# Minibinder variants against a Bradyrhizobium gamma-glutamylcyclotransferase family protein

The target is a gamma-glutamylcyclotransferase family protein from Bradyrhizobium.

Target sequence: MRSMMHRVFVYGTLKSGLFNHRLLGGCEFFGGAVTVPTYKMIETGHKMIETGFPVILPDPEGKPLAGEIYTVDDETLARLDQLEREGSSYDRELIDVTLALAAGERLPTKAFIYVGREDRFGKAFARGPLYETVNERGELDWKVGA

Starting binder: MTEQERQDAREDELDDLSLLFDHFARQEALLPEANPQSYRFLRTALAILRELRRASAGDPALRRRISRLIRQTEALIRLYAARLRRQARQ

The two are predicted to dock like this:
Amino acid sequence: MRSMMHRVFVYGTLKSGLFNHRLLGGCEFFGGAVTVPTYKMIETGHKMIETGFPVILPDPEGKPLAGEIYTVDDETLARLDQLEREGSSYDRELIDVTLALAAGERLPTKAFIYVGREDRFGKAFARGPLYETVNERGELDWKVGA
Amino acid sequence: MTEQERQDAREDELDDLSLLFDHFARQEALLPEANPQSYRFLRTALAILRELRRASAGDPALRRRISRLIRQTEALIRLYAARLRRQARQ
């Protein structure tokens, strides 16, 4: 079977320095990026538990996401699918992203993203509040611990 | 606050805990080594769930959901404890 390399856009606990990043151990950082599609976001968790995680749903009136792209092999992609419970909690989708290069250069490319399923997270989104922290470019940028 | 509002808040709290555990419970089985911080989080979550069950005495359906998550949490705690013991022997 041929081994393939995939680009995965991460916006949550898989980001560099965050709790789940170790699942990308050994994977090459491809670059910082922003999504072309727009989303709404919530932060799930519990106030007595230090660790939470973000969830996104598509939203034409939402905002693009700031995040990171990693290059992963088939084995790592399968582990990420298990982490995200692909097909049950999240769907893995191929999307357009804008890669941030050196000297302010930007390059369109494609990457996989894990998007929450409405049937799993819709109630949590209905309760809100939406996570609305953005960077200086107005892109959603999830931060642990405020 | 009415009793119904208190019951709804308890259901919302359990929904949030369920999402948290769904996200984190399986990742610990995928990791190559036990993380003591994750073990501490699971112990804290178990305490919260036990308190929530006590507060839900009048709601059998909610208590059944809480008990299921307690069993899952206890199982993951046992897995983590076994992994930590193996790591300490190496």

Every structure and binding outcome described here comes from computation, not from experiment.

## Round 1: Leu17→Phe and Leu30→Arg

Together, Leu17→Phe and Leu30→Arg are predicted to weaken binding. In the starting design's first helix, Leu17 rests against target His46, and Leu30 against target Gln82 and Leu83. The variant cannot be placed reliably, so there are no new contacts to show which edit is responsible.

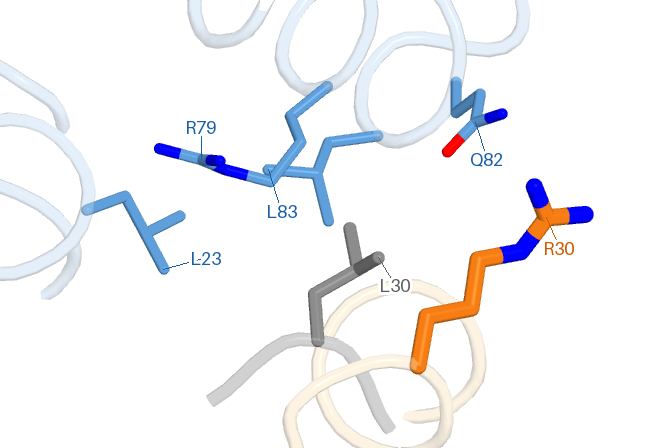
Leu30→Arg, with the old side chain gray, the new one orange, and target Leu23, Arg79, Gln82 and Leu83 blue. Dashes in these pictures mark polar contacts in a single prediction; the text follows the consensus of the predictions, so the two can differ.

## Round 2: Phe41→Glu

With Phe41→Glu, the design is predicted to bind much better. The phenylalanine, on the second helix, has no stable partner. Glutamate lies against target Ile49 and Thr51 and hydrogen bonds to the backbone of Glu50 and Thr51, as well as to the Thr51 side chain. These bonds apparently outweigh the nearby negative charge of target Glu50. This becomes the running best.

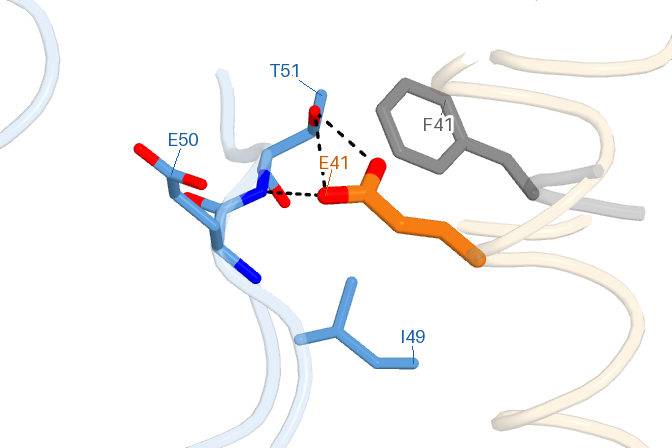
Phe41→Glu beside target Ile49, Glu50 and Thr51.

## Round 3: Leu19→Ile and Glu41→Asp

Predicted binding is improved by Leu19→Ile with Glu41→Asp. On the first helix, Ile19 keeps target Phe121 and adds target Thr44. The shorter Asp41 retains the hydrogen bonds to target Thr51 and gives up the one to Glu50, but also withdraws from that residue's charge, which may relieve repulsion. This round cannot separate the edits, and both are carried forward.

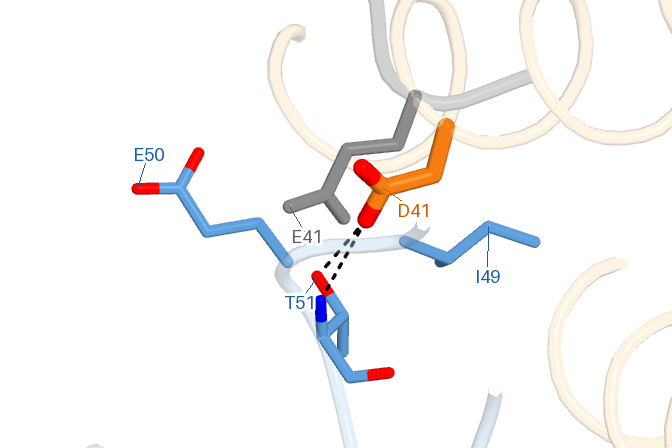
Glu41→Asp with target Ile49, Glu50 and Thr51.

## Round 4: Asp12→Pro and Asn35→Tyr

Combining Asp12→Pro and Asn35→Tyr is expected to hurt badly. Proline loses the salt bridge to target Arg127 and, lacking a backbone amide hydrogen, may disturb the first helix. In the binder's loop, Tyr35 touches target Phe19 as asparagine does, but nearby Leu31 loses target Phe19 and Asn20. Either edit could be costly.

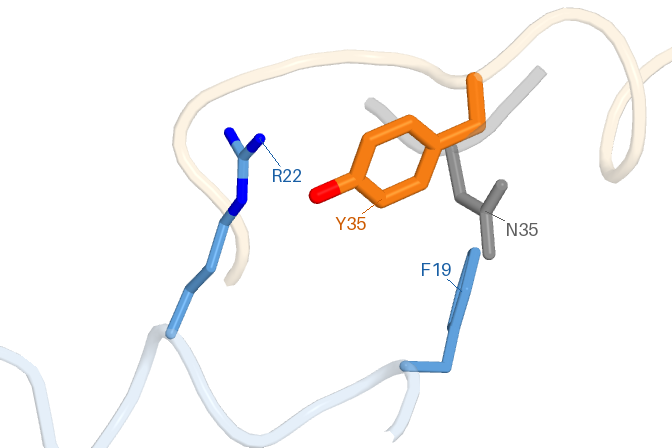
Asn35→Tyr near target Phe19 and Arg22.

## Round 5: Asn35→Trp

On its own, Asn35→Trp reduces predicted binding. Asparagine contacts target Phe19, whereas tryptophan finds no lasting partner, and binder Pro32 comes away from target Arg22. The loop probably has trouble accommodating so large a ring.

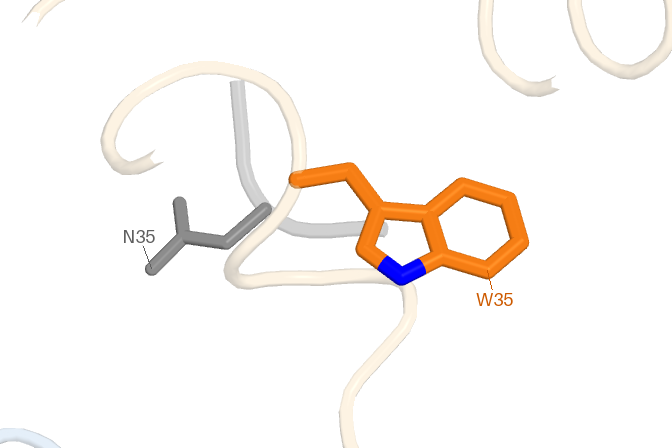
Asn35→Trp, with the old binder laid onto the new pose and no target residue close enough to draw.

## Round 6: Gln27→Asp

The Gln27→Asp variant is predicted to bind much worse. Glutamine reaches from the first helix to lie against target Asn20 and hydrogen bond with it. Aspartate is shorter, charged and unable to donate a side-chain hydrogen bond, but the modelled complex is too uncertain to say which difference matters.

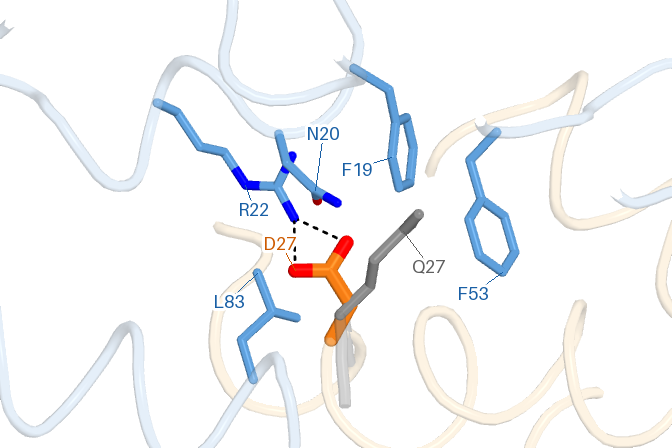
Gln27→Asp among target Phe19, Asn20, Arg22, Phe53 and Leu83.

## Round 7: Ser18→Trp and Ala34→Asp

Predicted binding is sharply reduced by Ser18→Trp with Ala34→Asp. Binder position 18 only grazes target Arg120 with either side chain. Asp34 loses alanine's light touch on target Phe19, and the surrounding loop lets go too: Leu31 and Asn35 leave target Phe19, and Pro32 leaves target Arg22. A displaced loop is a plausible cause, though neither edit is tested alone.

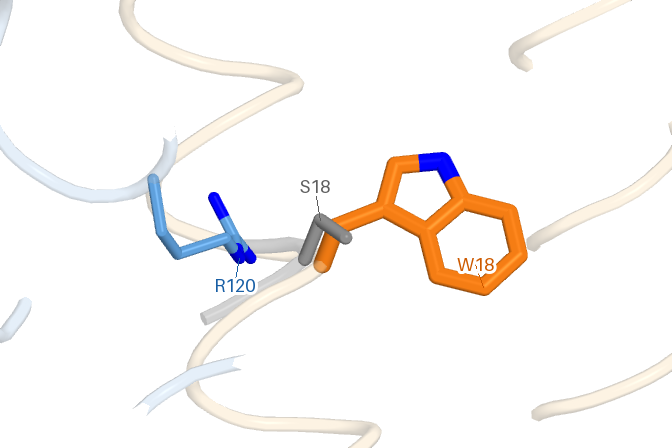
Ser18→Trp next to target Arg120.

## Round 8: Gln27→Ser

Gln27→Ser is predicted to weaken binding greatly. Where glutamine engages target Asn20, serine yields no trustworthy arrangement of the complex. Since a neutral replacement fares as poorly as an acidic one, the common problem may be the loss of glutamine's reach.

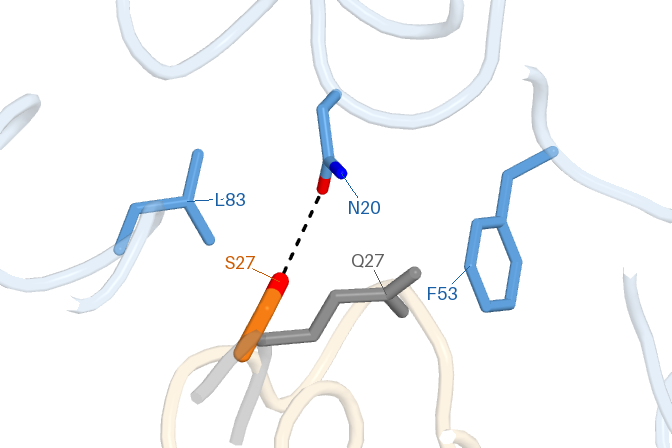
Gln27→Ser with target Asn20, Phe53 and Leu83.

## Round 9: Asp41→Val

Asp41→Val is expected to hurt. Valine still meets target Ile49, but its hydrocarbon side chain cannot reproduce the hydrogen bonds to target Thr51. Binder Leu20 also loses target Ile49 and Phe53. This target loop seems to favor a hydrogen-bond acceptor over packing alone.

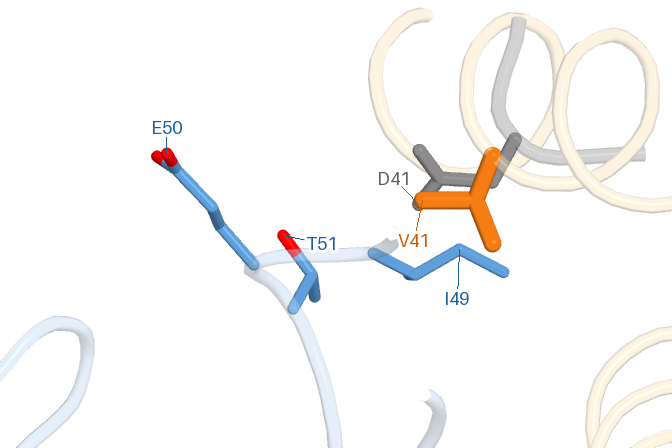
Asp41→Val beside target Ile49, Glu50 and Thr51.

## Round 10: Thr44→Asn and Ile48→Ser

A binder carrying Thr44→Asn and Ile48→Ser is predicted to bind far worse. Both original residues, on the second helix, cover target Met48 and Ile49, and Ile48 also reaches target His46. Their replacements keep only target Met48, which Asn44 merely brushes. Uncovering this largely hydrophobic patch is the likely cost, with each edit's share unknown.

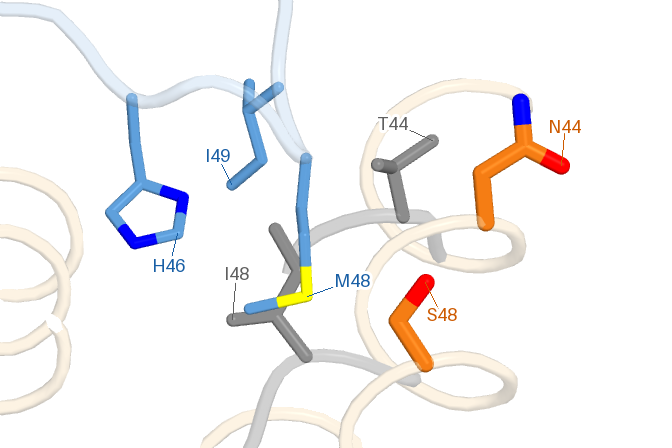
Ile48→Ser and Thr44→Asn with target His46, Met48 and Ile49.

## Round 11: Leu30→Val

Leu30→Val is predicted to strengthen binding. At the end of the first helix, valine keeps leucine's contacts with target Gln82 and Leu83 and adds target Leu23 and Arg79. Binder Arg26 also gains a hydrogen bond to the backbone of target Leu83. A shorter side chain may let the helix settle closer. Val30 joins Ile19 and Asp41 in the running best.

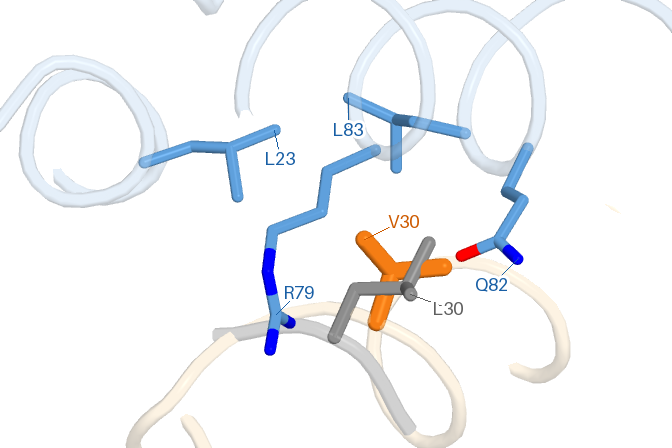
Leu30→Val among target Leu23, Arg79, Gln82 and Leu83.

## Round 12: Asn35→Glu

Predicted binding is essentially unchanged by Asn35→Glu. Glutamate leans on target Phe19 just as asparagine does, suggesting that this loop position accepts a flexible polar residue more readily than tryptophan. The running best keeps Asn35.

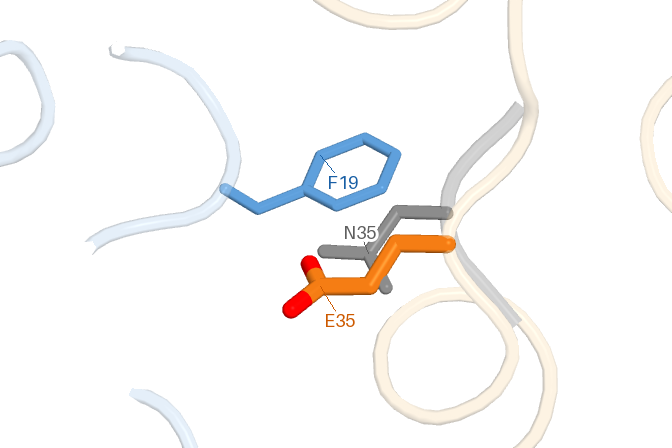
Asn35→Glu next to target Phe19.

## Round 13: Asp12→Glu and Asp41→Ile

Asp12→Glu and Asp41→Ile together are expected to hurt substantially. Glu12 still touches target Arg127 but, despite conserving the charge, forms no salt bridge. Ile41 sits against target Ile49 and Thr51 without aspartate's hydrogen bond. The latter loss echoes valine at this position, although both edits may contribute.

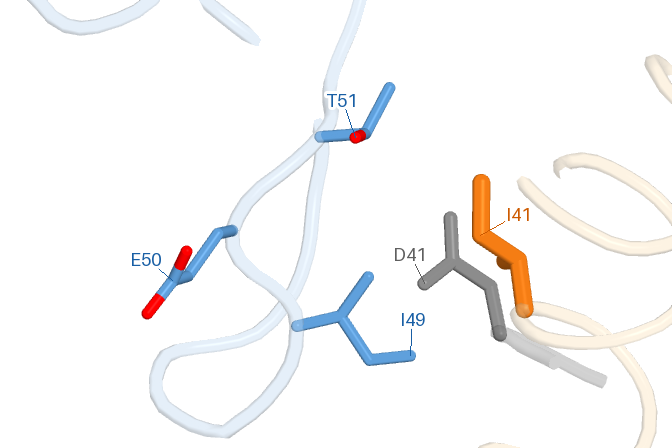
Asp41→Ile with target Ile49, Glu50 and Thr51.

## Round 14: Ile19→Leu

The reversion Ile19→Leu leaves predicted binding about the same. Isoleucine in the running best contacts target Thr44, Phe53 and Phe121, while leucine keeps only Phe121. The extra contacts seem to matter little, which points to Glu41→Asp as the likelier source of the gain in round 3. Ile19 stays.

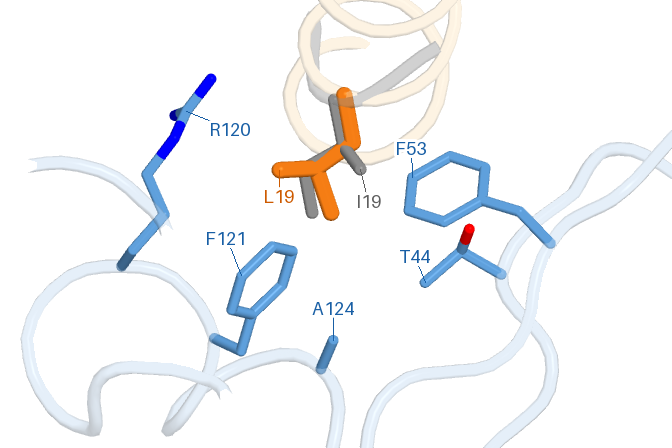
Ile19→Leu among target Thr44, Phe53, Arg120, Phe121 and Ala124.

## Round 15: His23→Ile and Val30→Ser

With His23→Ile and Val30→Ser, predicted binding is roughly unchanged. On the first helix, Ile23 takes over histidine's contact with target Phe53. Ser30 keeps only target Leu83, and binder Gln27 loses its hydrogen bond to target Asn20. The contacts do not explain why these losses are tolerated; small size may matter most at position 30, or the edits may offset each other. Neither is kept.

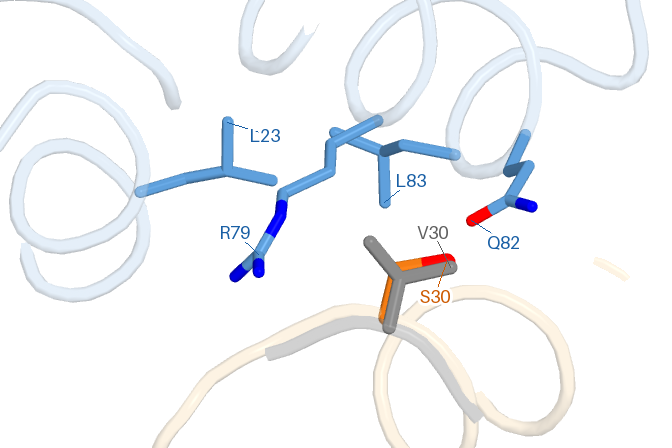
Val30→Ser near target Leu23, Arg79, Gln82 and Leu83.

## Round 16: Leu31→Phe

Leu31→Phe is expected to make little difference. The ring preserves this loop residue's contacts with target Phe19, Asn20 and Leu23 and adds Arg22, but binder Val30 loses target Leu23 and Arg79. Gains and losses may cancel, and Leu31 remains.

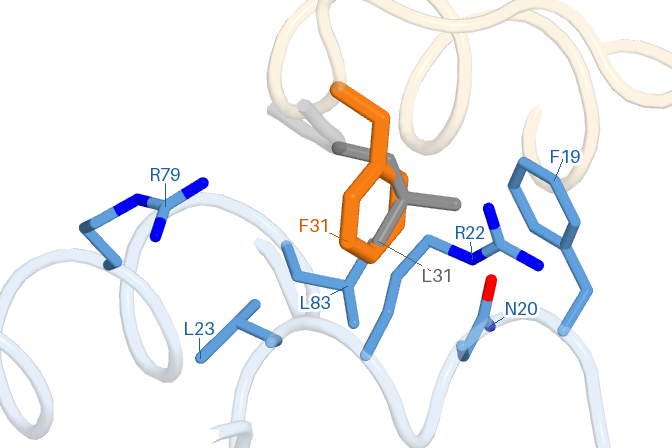
Leu31→Phe among target Phe19, Asn20, Arg22, Leu23, Arg79 and Leu83.

## Round 17: Asp15→Arg and Ile48→Met

The pair Asp15→Arg and Ile48→Met is predicted to weaken binding. Asp15, on the first helix, forms a salt bridge with target Arg127, whereas arginine puts positive charge beside target Lys123 and Arg127. The new methionine keeps target His46 and Ile49 but loses the target's own Met48. Repulsion and poorer packing are both plausible causes.

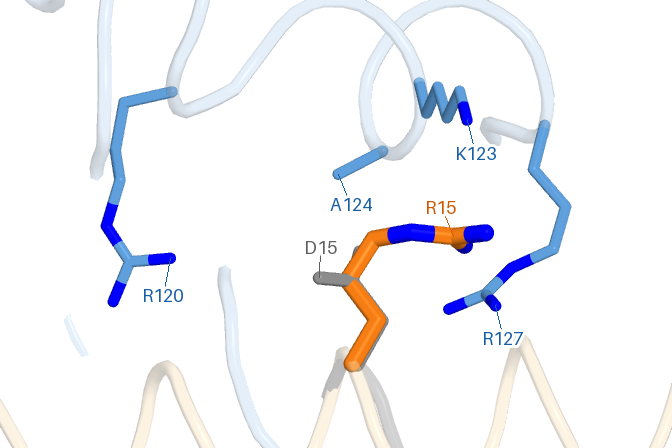
Asp15→Arg with target Arg120, Lys123, Ala124 and Arg127.

## Round 18: Glu33→Met and Asp41→Pro

Predicted binding is greatly reduced by Glu33→Met with Asp41→Pro. In the binder's loop, Met33 stays against target Arg22 but cannot keep the salt bridge. Pro41 only skims target Ile49 and Thr51, loses the hydrogen bond to the latter, and may distort the second helix. Each edit removes a polar link, so neither can be singled out.

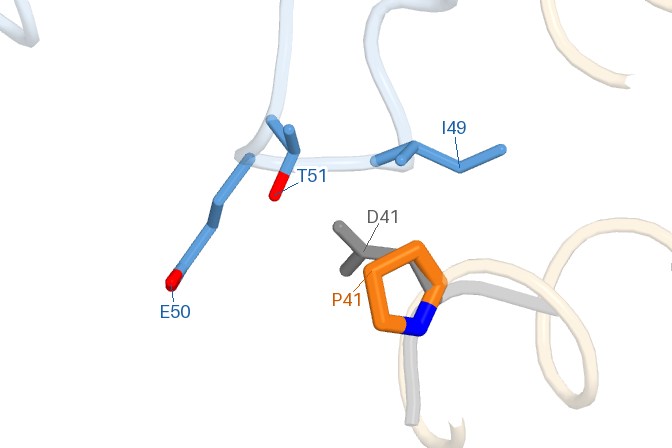
Asp41→Pro beside target Ile49, Glu50 and Thr51.

## Round 19: Leu20→Trp

The Leu20→Trp variant is predicted to bind worse. From the middle of the first helix, tryptophan keeps leucine's contacts with target Gly45 and Phe53, adds Ile49, and hydrogen bonds to the target's Thr51 backbone. Those local gains do not explain the outcome. The bulky ring may shift the binder, since Val30 loses target Arg79 and Leu31 loses target Phe19.

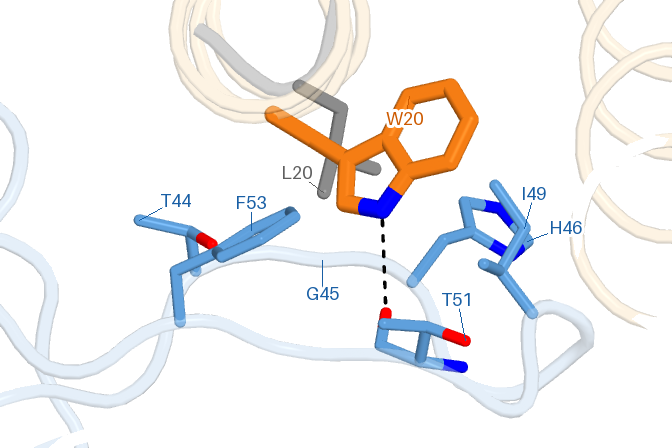
Leu20→Trp among target Thr44, Gly45, His46, Ile49, Thr51 and Phe53.

## The overall best: Leu19→Ile, Leu30→Val and Phe41→Asp

The design from round 11 is the overall best and is predicted to bind much better than the start, with a confidently modelled interface.

Final binder: MTEQERQDAREDELDDLSILFDHFARQEAVLPEANPQSYRDLRTALAILRELRRASAGDPALRRRISRLIRQTEALIRLYAARLRRQARQ

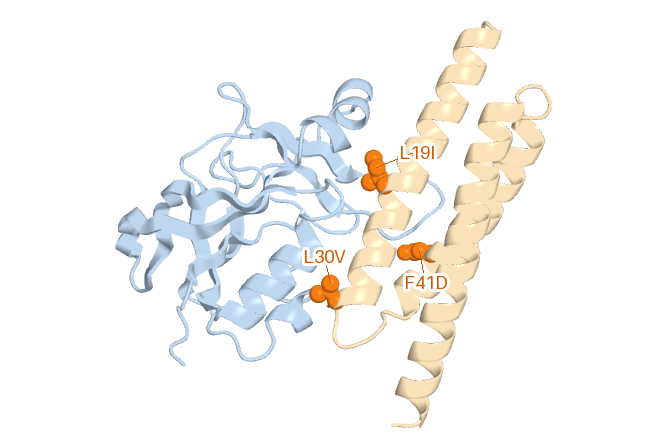
The whole final complex, with the target pale blue, the binder pale orange, and side chains that differ from the start as orange spheres.

## What this target wants from a binder

The predictions favor a carboxylate at binder position 41, probably best as aspartate, hydrogen bonding to target Thr51. They also favor glutamine at 27, facing target Asn20, although round 15 suggests its hydrogen bond is not the whole reason. At position 30, near target Leu83, compact valine is preferred to leucine.

Hydrophobic packing supports these positions. Binder position 19 takes isoleucine or leucine against target Phe121, and 31 takes leucine or phenylalanine against target Phe19 and Leu23. On the less certain evidence of paired edits, the predictions favor keeping binder Thr44 and Ile48 over target Ile49 and its neighbors, aspartates at 12 and 15 facing target Arg127, and Glu33 facing target Arg22.

They argue against shortening the binder's Gln27, making position 41 nonpolar, or placing tryptophan at 20 or 35. Proline in either helix, positive charge at 15 and aspartate at 34 also look unfavorable, though each appears only alongside another edit.